Client: The target is a bacterial aspartate aminotransferase family protein: MELSRRFRALKLWLSLQYHGRRAFRAAIRRDLDHAVALALAVDVHPDLELLAPVTLSAVCFRHRAKDNAAILKRMAARGRVYLSNATIGGQFALRACFVNHRTADDDVEAIVPEVIAAAEDLNV

My starting design is a 78-residue minibinder: MSKKIRRMKKVAEEVIEEAKAEGLSPEGIKEAREEIEDLIEVVELDEELKGEEDVDEDVLIFRYFASQIINYYFIHNN

Here is the predicted structure of the unmutated complex.
């Protein structure tokens, strides 16, 4: 653990020195804009709901009517968008996160359509 | 302990509490906390070597890195 983790920590901090603070400020803004855009798309969709306040790194939400664990598995099988899971108040949630400032705009835009498509693939 | 490091430790606590609220496993919390603490140690060493730095911007970038560490454990530990 400790040697491997120490290398990751050093790599993260050295990437700041290599790329510069301006580059990371821009990456943070882009990740925030992506989170806000996804949260709005979730909020306006009648079948989806937000489960937590929007943060820099993640949006947690669920489908109101379908098995969200099944949705997650179906999305992985479809292969376009990969989400992780969260548990909020004992409830299974879909968790979209924005990693390494490299999420493409169209990947973010695909999230809600892919959740809905996966939900429609389910017969329950 | 410098003002920057004190603020980063507070941010680390906030980020960990957010991860707990989102249901990251106790093992994921433990691993993320240790990695975030290692990052603080690297920053502390860098501060000793370089001296005065841009505190507000470094704290913001630290929060971003801590969030990326948390995201790694959500993805890895699902």
């Amino acid at each position: 653990m400790e040697l491997s983790r120490r290398f990751r920590a050093l790599k993260l901090w050295l990437s700041l020195q290599y790329h510069g603070r301006r580059a990371f400020r821009a990456a943070i803004r882009r990740d925030l804009d992506h989170a806000v855009a996804l949260a709005l798309a979730v909020d306006v969709h009648p079948d989806l709901e937000l489960l937590a306040p929007v943060t820099l790194s993640a949006v947690c939400f669920r489908h109101r009517a379908k098995d969200n664990a099944a949705i997650l598995k179906r999305m992985a099988a479809r292969g376009r968008v990969y989400l992780s899971n969260a548990t909020i108040g004992g409830q299974f949630a879909l968790r979209a996160c924005f990693v390494n400032h490299r999420t493409a705009d169209d990947d973010v835009e695909a999230i809600v359509p892919e959740v809905i498509a996966a939900a429609e693939d389910l017969n329950v | 302990m410098s003002k920057k490091i004190r603020r980063m430790k507070k941010v680390a606590e906030e980020v960990i509490e957010e991860a707990k609220a989102e249901g990251l496993s106790p093992e994921g919390i433990k691993e993320a906390r240790e990695e975030i603490e290692d990052l603080i140690e690297v920053v502390e060493l860098d501060e000793e070597l370089k001296g005065e730095e841009d505190v507000d911007e470094d704290v913001l970038i630290f929060r971003y890195f801590a969030s990326q560490i948390i995201n790694y454990y959500f993805i890895h530990n699902n």

What is the site like?

Consultant: Target L12, W13, L16, F24 and I28 form a hydrophobic helical patch, bordered by R5, R6, R8, R21 and R25. Binder helices 2 and 3 cover it. The end of binder helix 1 and part of helix 3 meet strands and loops around target L56, T87, R95 and C97. Every structure and binding verdict here comes from computation, not experiment.

Client: What happens with L39Y and F65M?

Consultant: The pair is predicted to be harmful. On binder helix 2, tyrosine 39 keeps target W13 but trades A9 for L12. On helix 3, methionine 65 keeps target L12 and F24 but loses W13 and L16. Binder D46 also loses its hydrogen bond to target W13. The fit around that tryptophan may suffer, through either substitution.

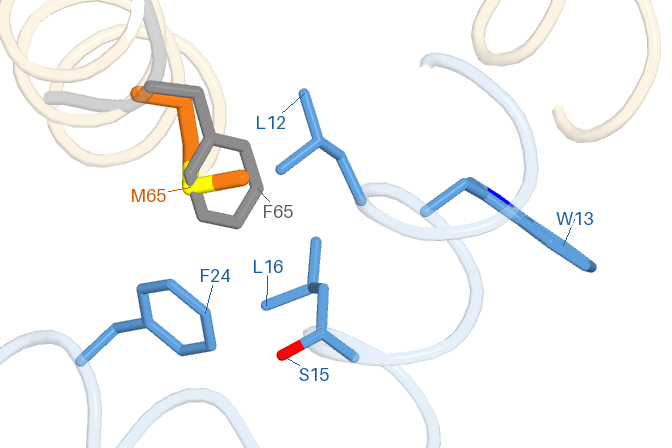
F65M, with the old side chain gray, the new one orange, and target L12, W13, L16 and F24 blue. The close-ups each come from a single predicted structure, whose polar contacts are dashed; the text goes by what most predictions agree on, which may be fewer bonds.

Client: And M8K with F74Y?

Consultant: That is computed to be strongly unfavorable. Originally, binder M8 grazes target W13, while F74 rests against target A86 and R95. Both substitutions add polarity, but the variant has no reliable placement on the target, so contacts cannot explain the result.

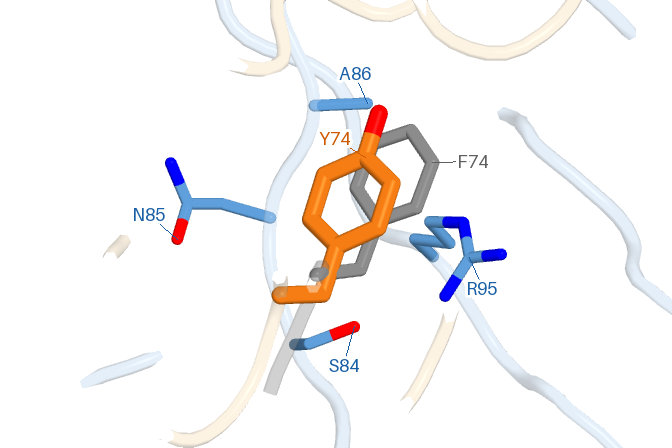
F74Y beside target N85, A86 and R95.

Client: How about E31Q and E57Y?

Consultant: They are predicted to be harmful. Binder E31 and E57 start with salt bridges to target R5 and R25, respectively. Removing those negative charges plausibly costs attraction to the arginines, though the new arrangement is too uncertain to confirm it.

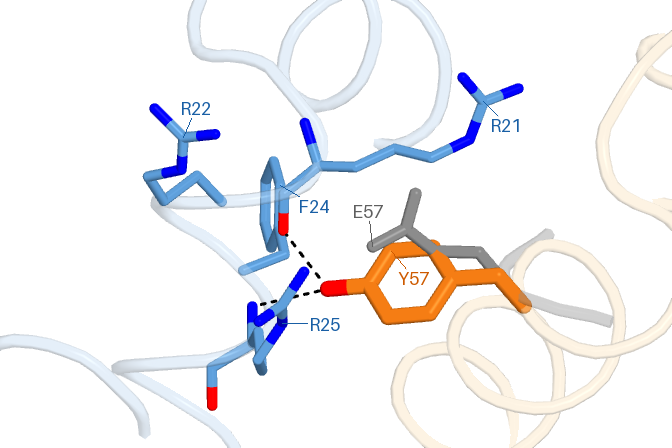
E57Y near target R21, F24 and R25.

Client: What do A21L and E53V do?

Consultant: This variant is computed to be neutral and is not kept. Binder position 21 only brushes target T87 and I88 with either side chain, and loop position 53 gives up a faint contact with target R21. Both seem too peripheral to matter much.

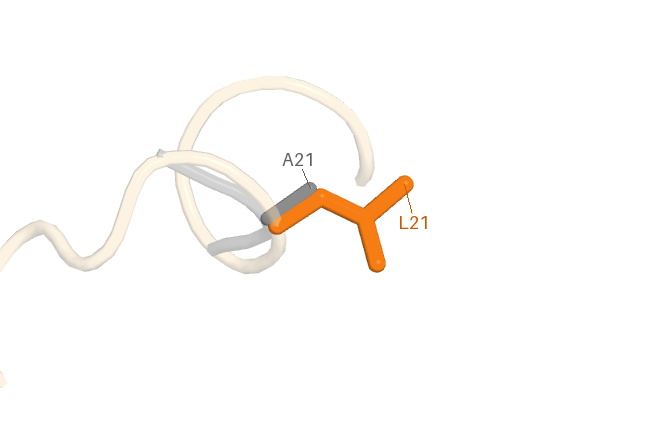
A21L, with no target residue close enough to draw.

Client: What about L39M alone?

Consultant: It is predicted to be harmless, without a gain. Leucine sits against target A9 and W13, whereas the more flexible methionine only skims A9. Binder E57 adds a salt bridge to target R21, which may offset the looser packing.

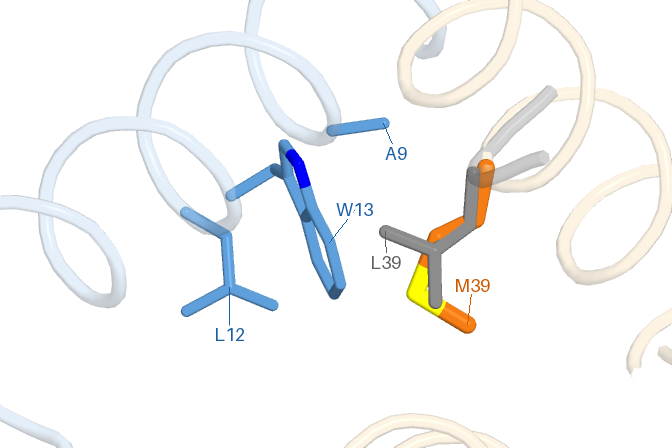
L39M with target A9, L12 and W13.

Client: And E22M with L60S?

Consultant: Together they are computed to be neutral. At the end of binder helix 1, methionine loses the salt bridge to target R95 but adds contact with T55 and L56, keeping C60 and the backbone hydrogen bond to T87. The small serine at binder position 60 hardly reaches target I28, which leucine covers. Gains and losses may cancel.

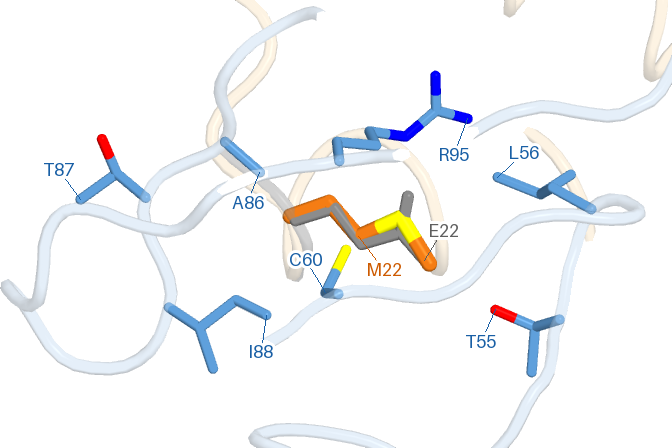
E22M among target T55, L56, C60, T87 and R95.

Client: How do R63H and F74T fare?

Consultant: They are predicted to be very harmful. In the running best, still the starting design, binder R63 leans on target L56, and binder F74 on target A86 and R95. Shorter side chains might not span those gaps, but no dependable complex emerges to show it.

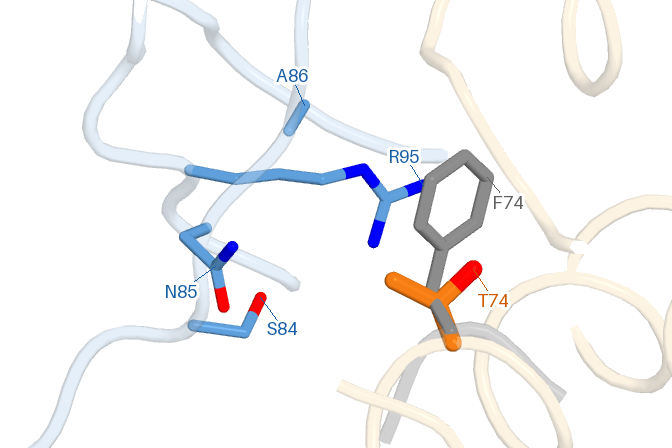
F74T near target N85, A86 and R95.

Client: What about E57D with F65N?

Consultant: The combination is predicted to be harmless, leaving the running best unchanged. Aspartate retains the charge, the contact with target R21 and the salt bridge to R25. Asparagine touches only target L12, giving up W13, L16 and F24. The contacts do not explain why so much lost packing is tolerated.

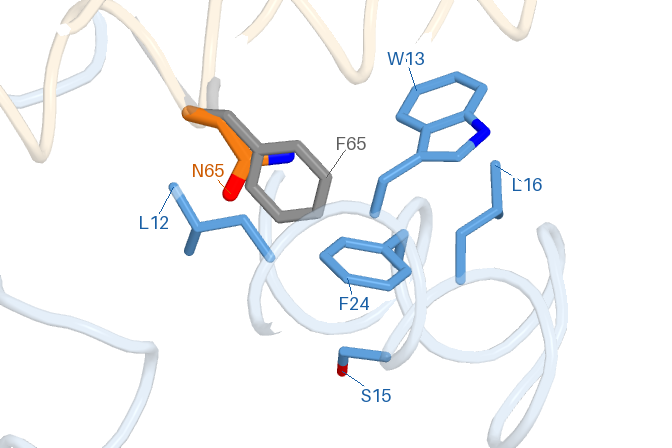
F65N facing target L12, W13, L16 and F24.

Client: And G23K with I70M?

Consultant: This pair is computed to be highly unfavorable, with no trustworthy binding geometry. Binder G23, in a loop, normally makes a backbone hydrogen bond to target T87, while binder I70 just grazes target R95. Glycine allows backbone shapes that lysine disfavors, so loop strain is possible, but the substitutions are not separated.

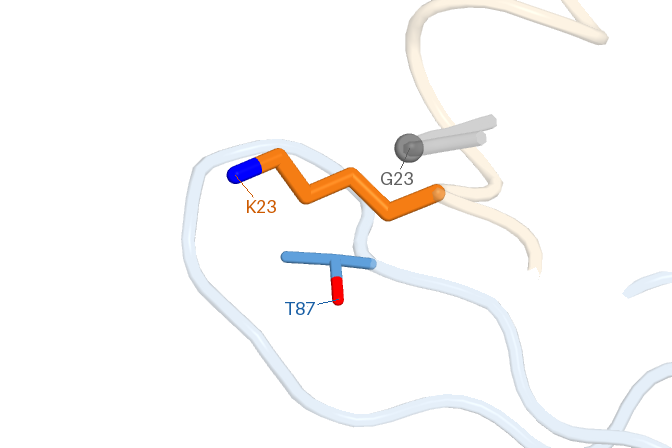
G23K near target T87, with the variant laid onto the earlier design's pose.

Client: What comes of E22Y and F74P?

Consultant: They are predicted to be severely harmful, and the binder's placement becomes uncertain. Tyrosine cannot replace the glutamate's salt bridge to target R95. Proline removes the ring lying against target A86 and R95, and could distort binder helix 3. Either might be responsible.

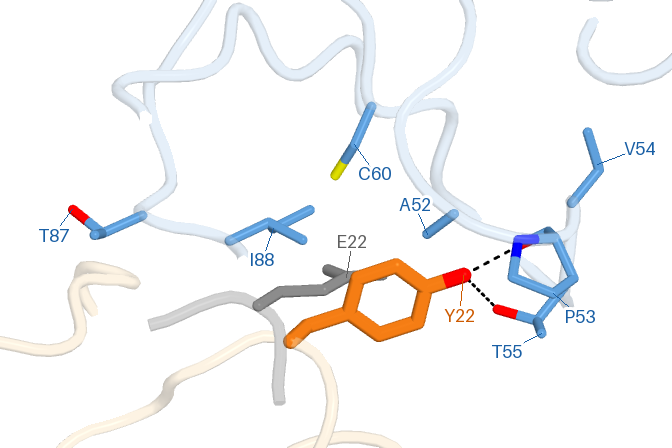
E22Y among target T55, C60, T87 and I88.

Client: And S67N with F74Y?

Consultant: That variant is computed to be strongly unfavorable. Binder S67 starts in marginal contact with target S57, and the new contacts cannot be read reliably. Both variants containing F74Y fare badly, suggesting that an added hydroxyl fits poorly near target A86 and R95, although each carries another substitution.

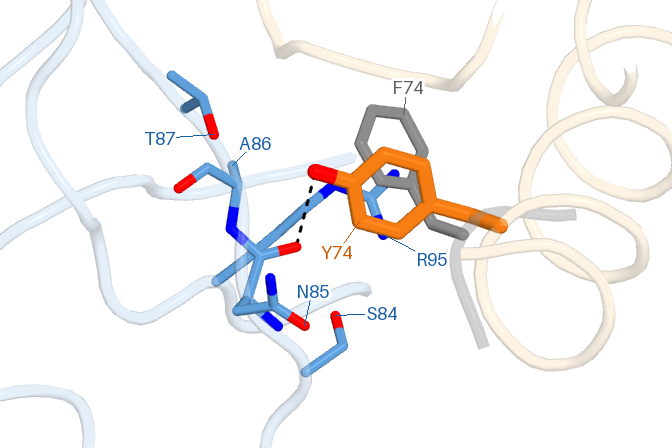
F74Y alongside target A86, T87 and R95.

Client: What does N71F do by itself?

Consultant: It is predicted to be very harmful. On binder helix 3, N71 hydrogen-bonds to target R95 and nestles against C97 and V99. Phenylalanine is bulkier and lacks the amide for that bond. No credible complex results, so the mechanism is an inference, but the damage belongs to this substitution.

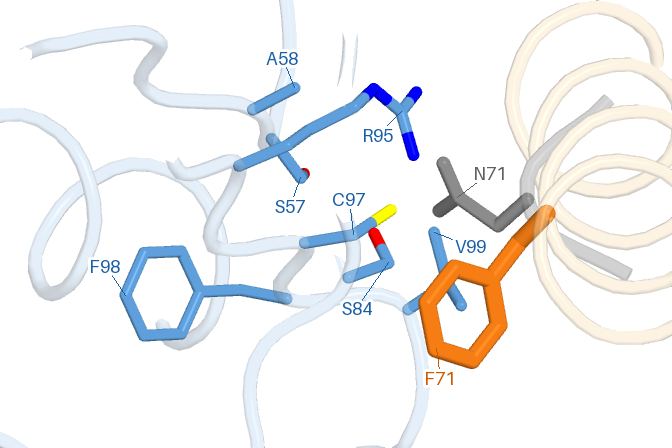
N71F surrounded by target S57, R95, C97 and V99.

Client: And V43A with N71L?

Consultant: These are also computed to be highly unfavorable, again without a settled placement. Alanine shortens a binder side chain that meets target W13. Leucine is near asparagine's size but cannot make its hydrogen bond to target R95. Taken with N71F, this suggests that polarity matters at binder position 71.

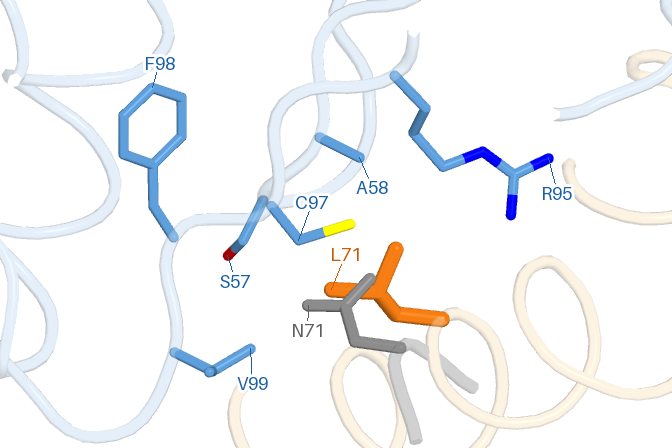
N71L beside target R95, C97 and V99.

Client: How about D54H?

Consultant: It is predicted to be helpful and becomes the running best. Aspartate in this binder loop has no consistent target partner, whereas histidine lies against target R21. Binder E57 also gains packing with target R25. A flat ring can stack on arginine, which may explain the benefit.

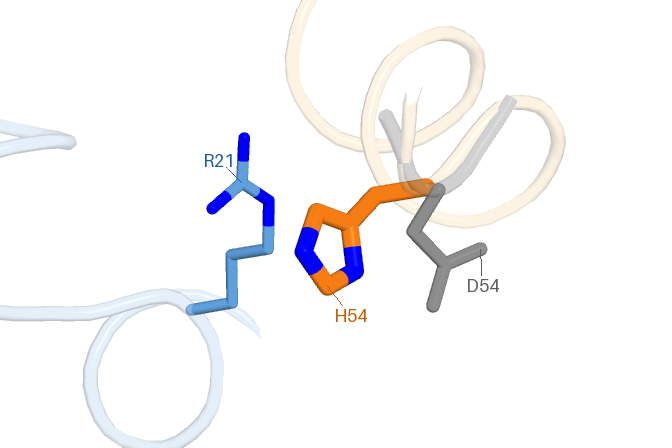
D54H next to target R21.

Client: What happens on adding R33E and Q68M?

Consultant: They are computed to be favorable, and both join D54H in the running best. Binder position 33 has no lasting target contact either way. Methionine 68 stays against target V99 but gives up glutamine's hydrogen bonds to the target backbone at F98 and N100.

Elsewhere, binder D38 gains a salt bridge to target R5, and binder Y64 trades target L56 for V99. Binder E57 loses its packing with target R25, and binder N71 a hydrogen bond to target S57. Nonpolar contact around V99 or a more negative binder could each account for the gain.

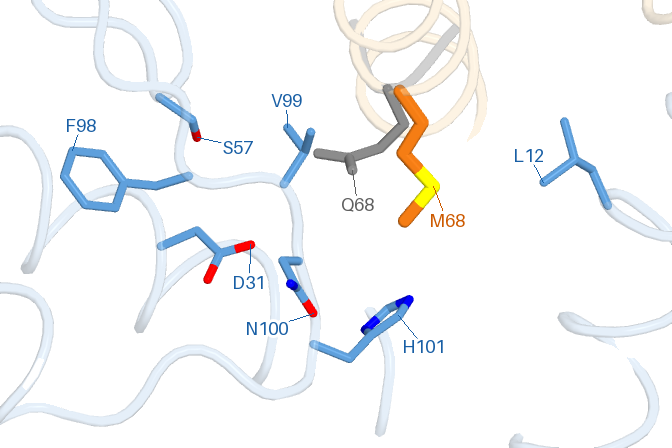
Q68M near target F98, V99 and N100.

Client: And M8L with F65I?

Consultant: This variant is predicted to be very harmful and is dropped. Binder position 8 loses its light touch on target W13. Isoleucine 65 keeps target L12, W13 and L16 but loses F24, while binder E57 gains a salt bridge to target R21. The earlier F65N variant loses F24 without harm, so these contacts do not account for so large a setback.

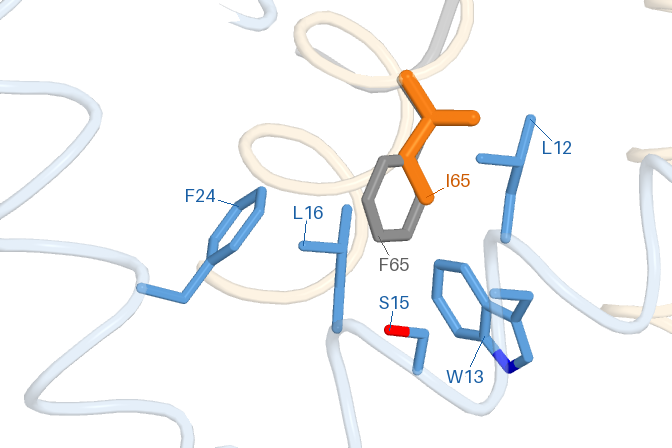
F65I opposite target L12, W13, L16 and F24.

Client: What about E22Q and L45E?

Consultant: The pair is predicted to be helpful and is carried forward. Glutamine replaces the salt bridge to target R95 with hydrogen bonds to R95 and T55, preserving the C60 and T87 contacts. On binder helix 2, position 45 goes from having no regular partner to a salt bridge with target R6. Binder V15 and E18 now meet target L56, which binder R63 leaves, and E18 also reaches target T55. Both new side chains seem to suit their polar neighbors, but neither can take sole credit.

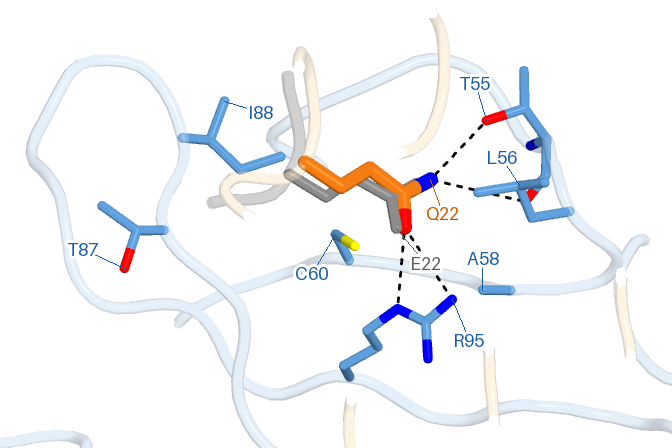
E22Q among target T55, C60, T87 and R95.

Client: And L39V with F74H?

Consultant: They are computed to be unfavorable, so the running best stands. The shorter valine keeps target A9 but no longer reaches W13. Histidine, like phenylalanine, rests on target R95. Binder V15 and E18 lose target L56 as binder R63 regains it, and binder Q22 loses its hydrogen bond to target T55. The cost may therefore be spread across the interface.

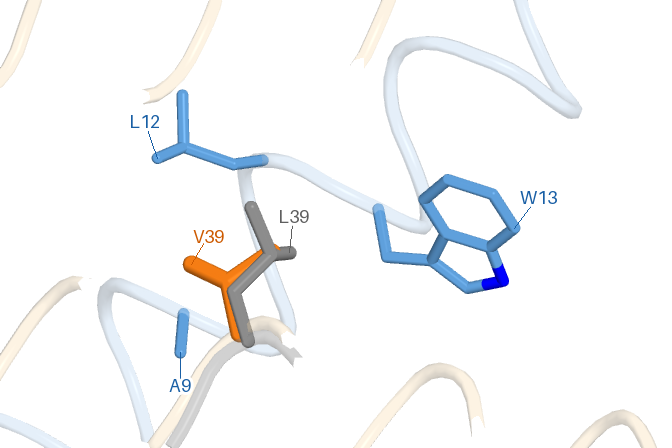
L39V with target A9, L12 and W13.

Client: Which design is best overall?

Consultant: The one carrying E22Q, R33E, L45E, D54H and Q68M. It is computed to be far more favorable than the start, with a confidently predicted interface. Its sequence is: MSKKIRRMKKVAEEVIEEAKAQGLSPEGIKEAEEEIEDLIEVVEEDEELKGEEHVDEDVLIFRYFASMIINYYFIHNN

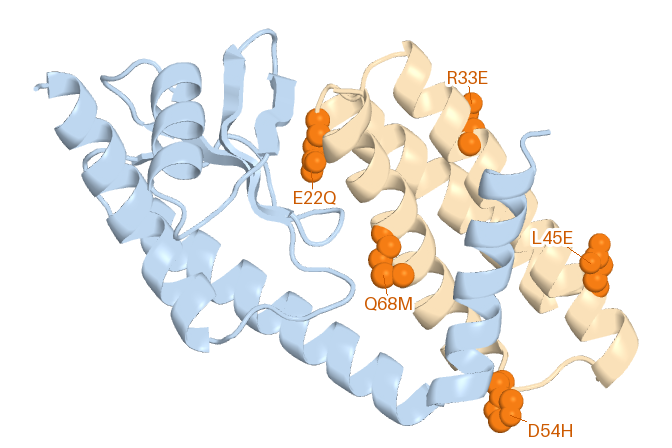
The final complex, with the target pale blue, the binder pale orange and side chains that differ from the start as orange spheres.

Client: What does this target want from a binder?

Consultant: The predictions favor a hydrophobic center edged with acids. Binder L39, V42, V43, I61, Y64, F65 and I69 cover the patch around target W13 and F24. Binder E31, E34, E35, D38, E41 and E45 pair with target R5, R6 and R8, while binder E57 and D58 pair with target R25 and R21. Histidine at binder position 54 is favored beside that R21.

Toward the target's strands, the favored binder has glutamine at 22, glycine at 23, methionine at 68, a small hydrogen-bonding amide at 71 and phenylalanine at 74.

The predictions argue most directly against a bulky nonpolar residue at 71. Replacing binder M8, G23 or F74, or neutralizing E31 and E57 together, also looks risky, though that evidence comes from paired substitutions. Binder position 39 tolerates methionine, and the mixed results at 65 support no simple rule.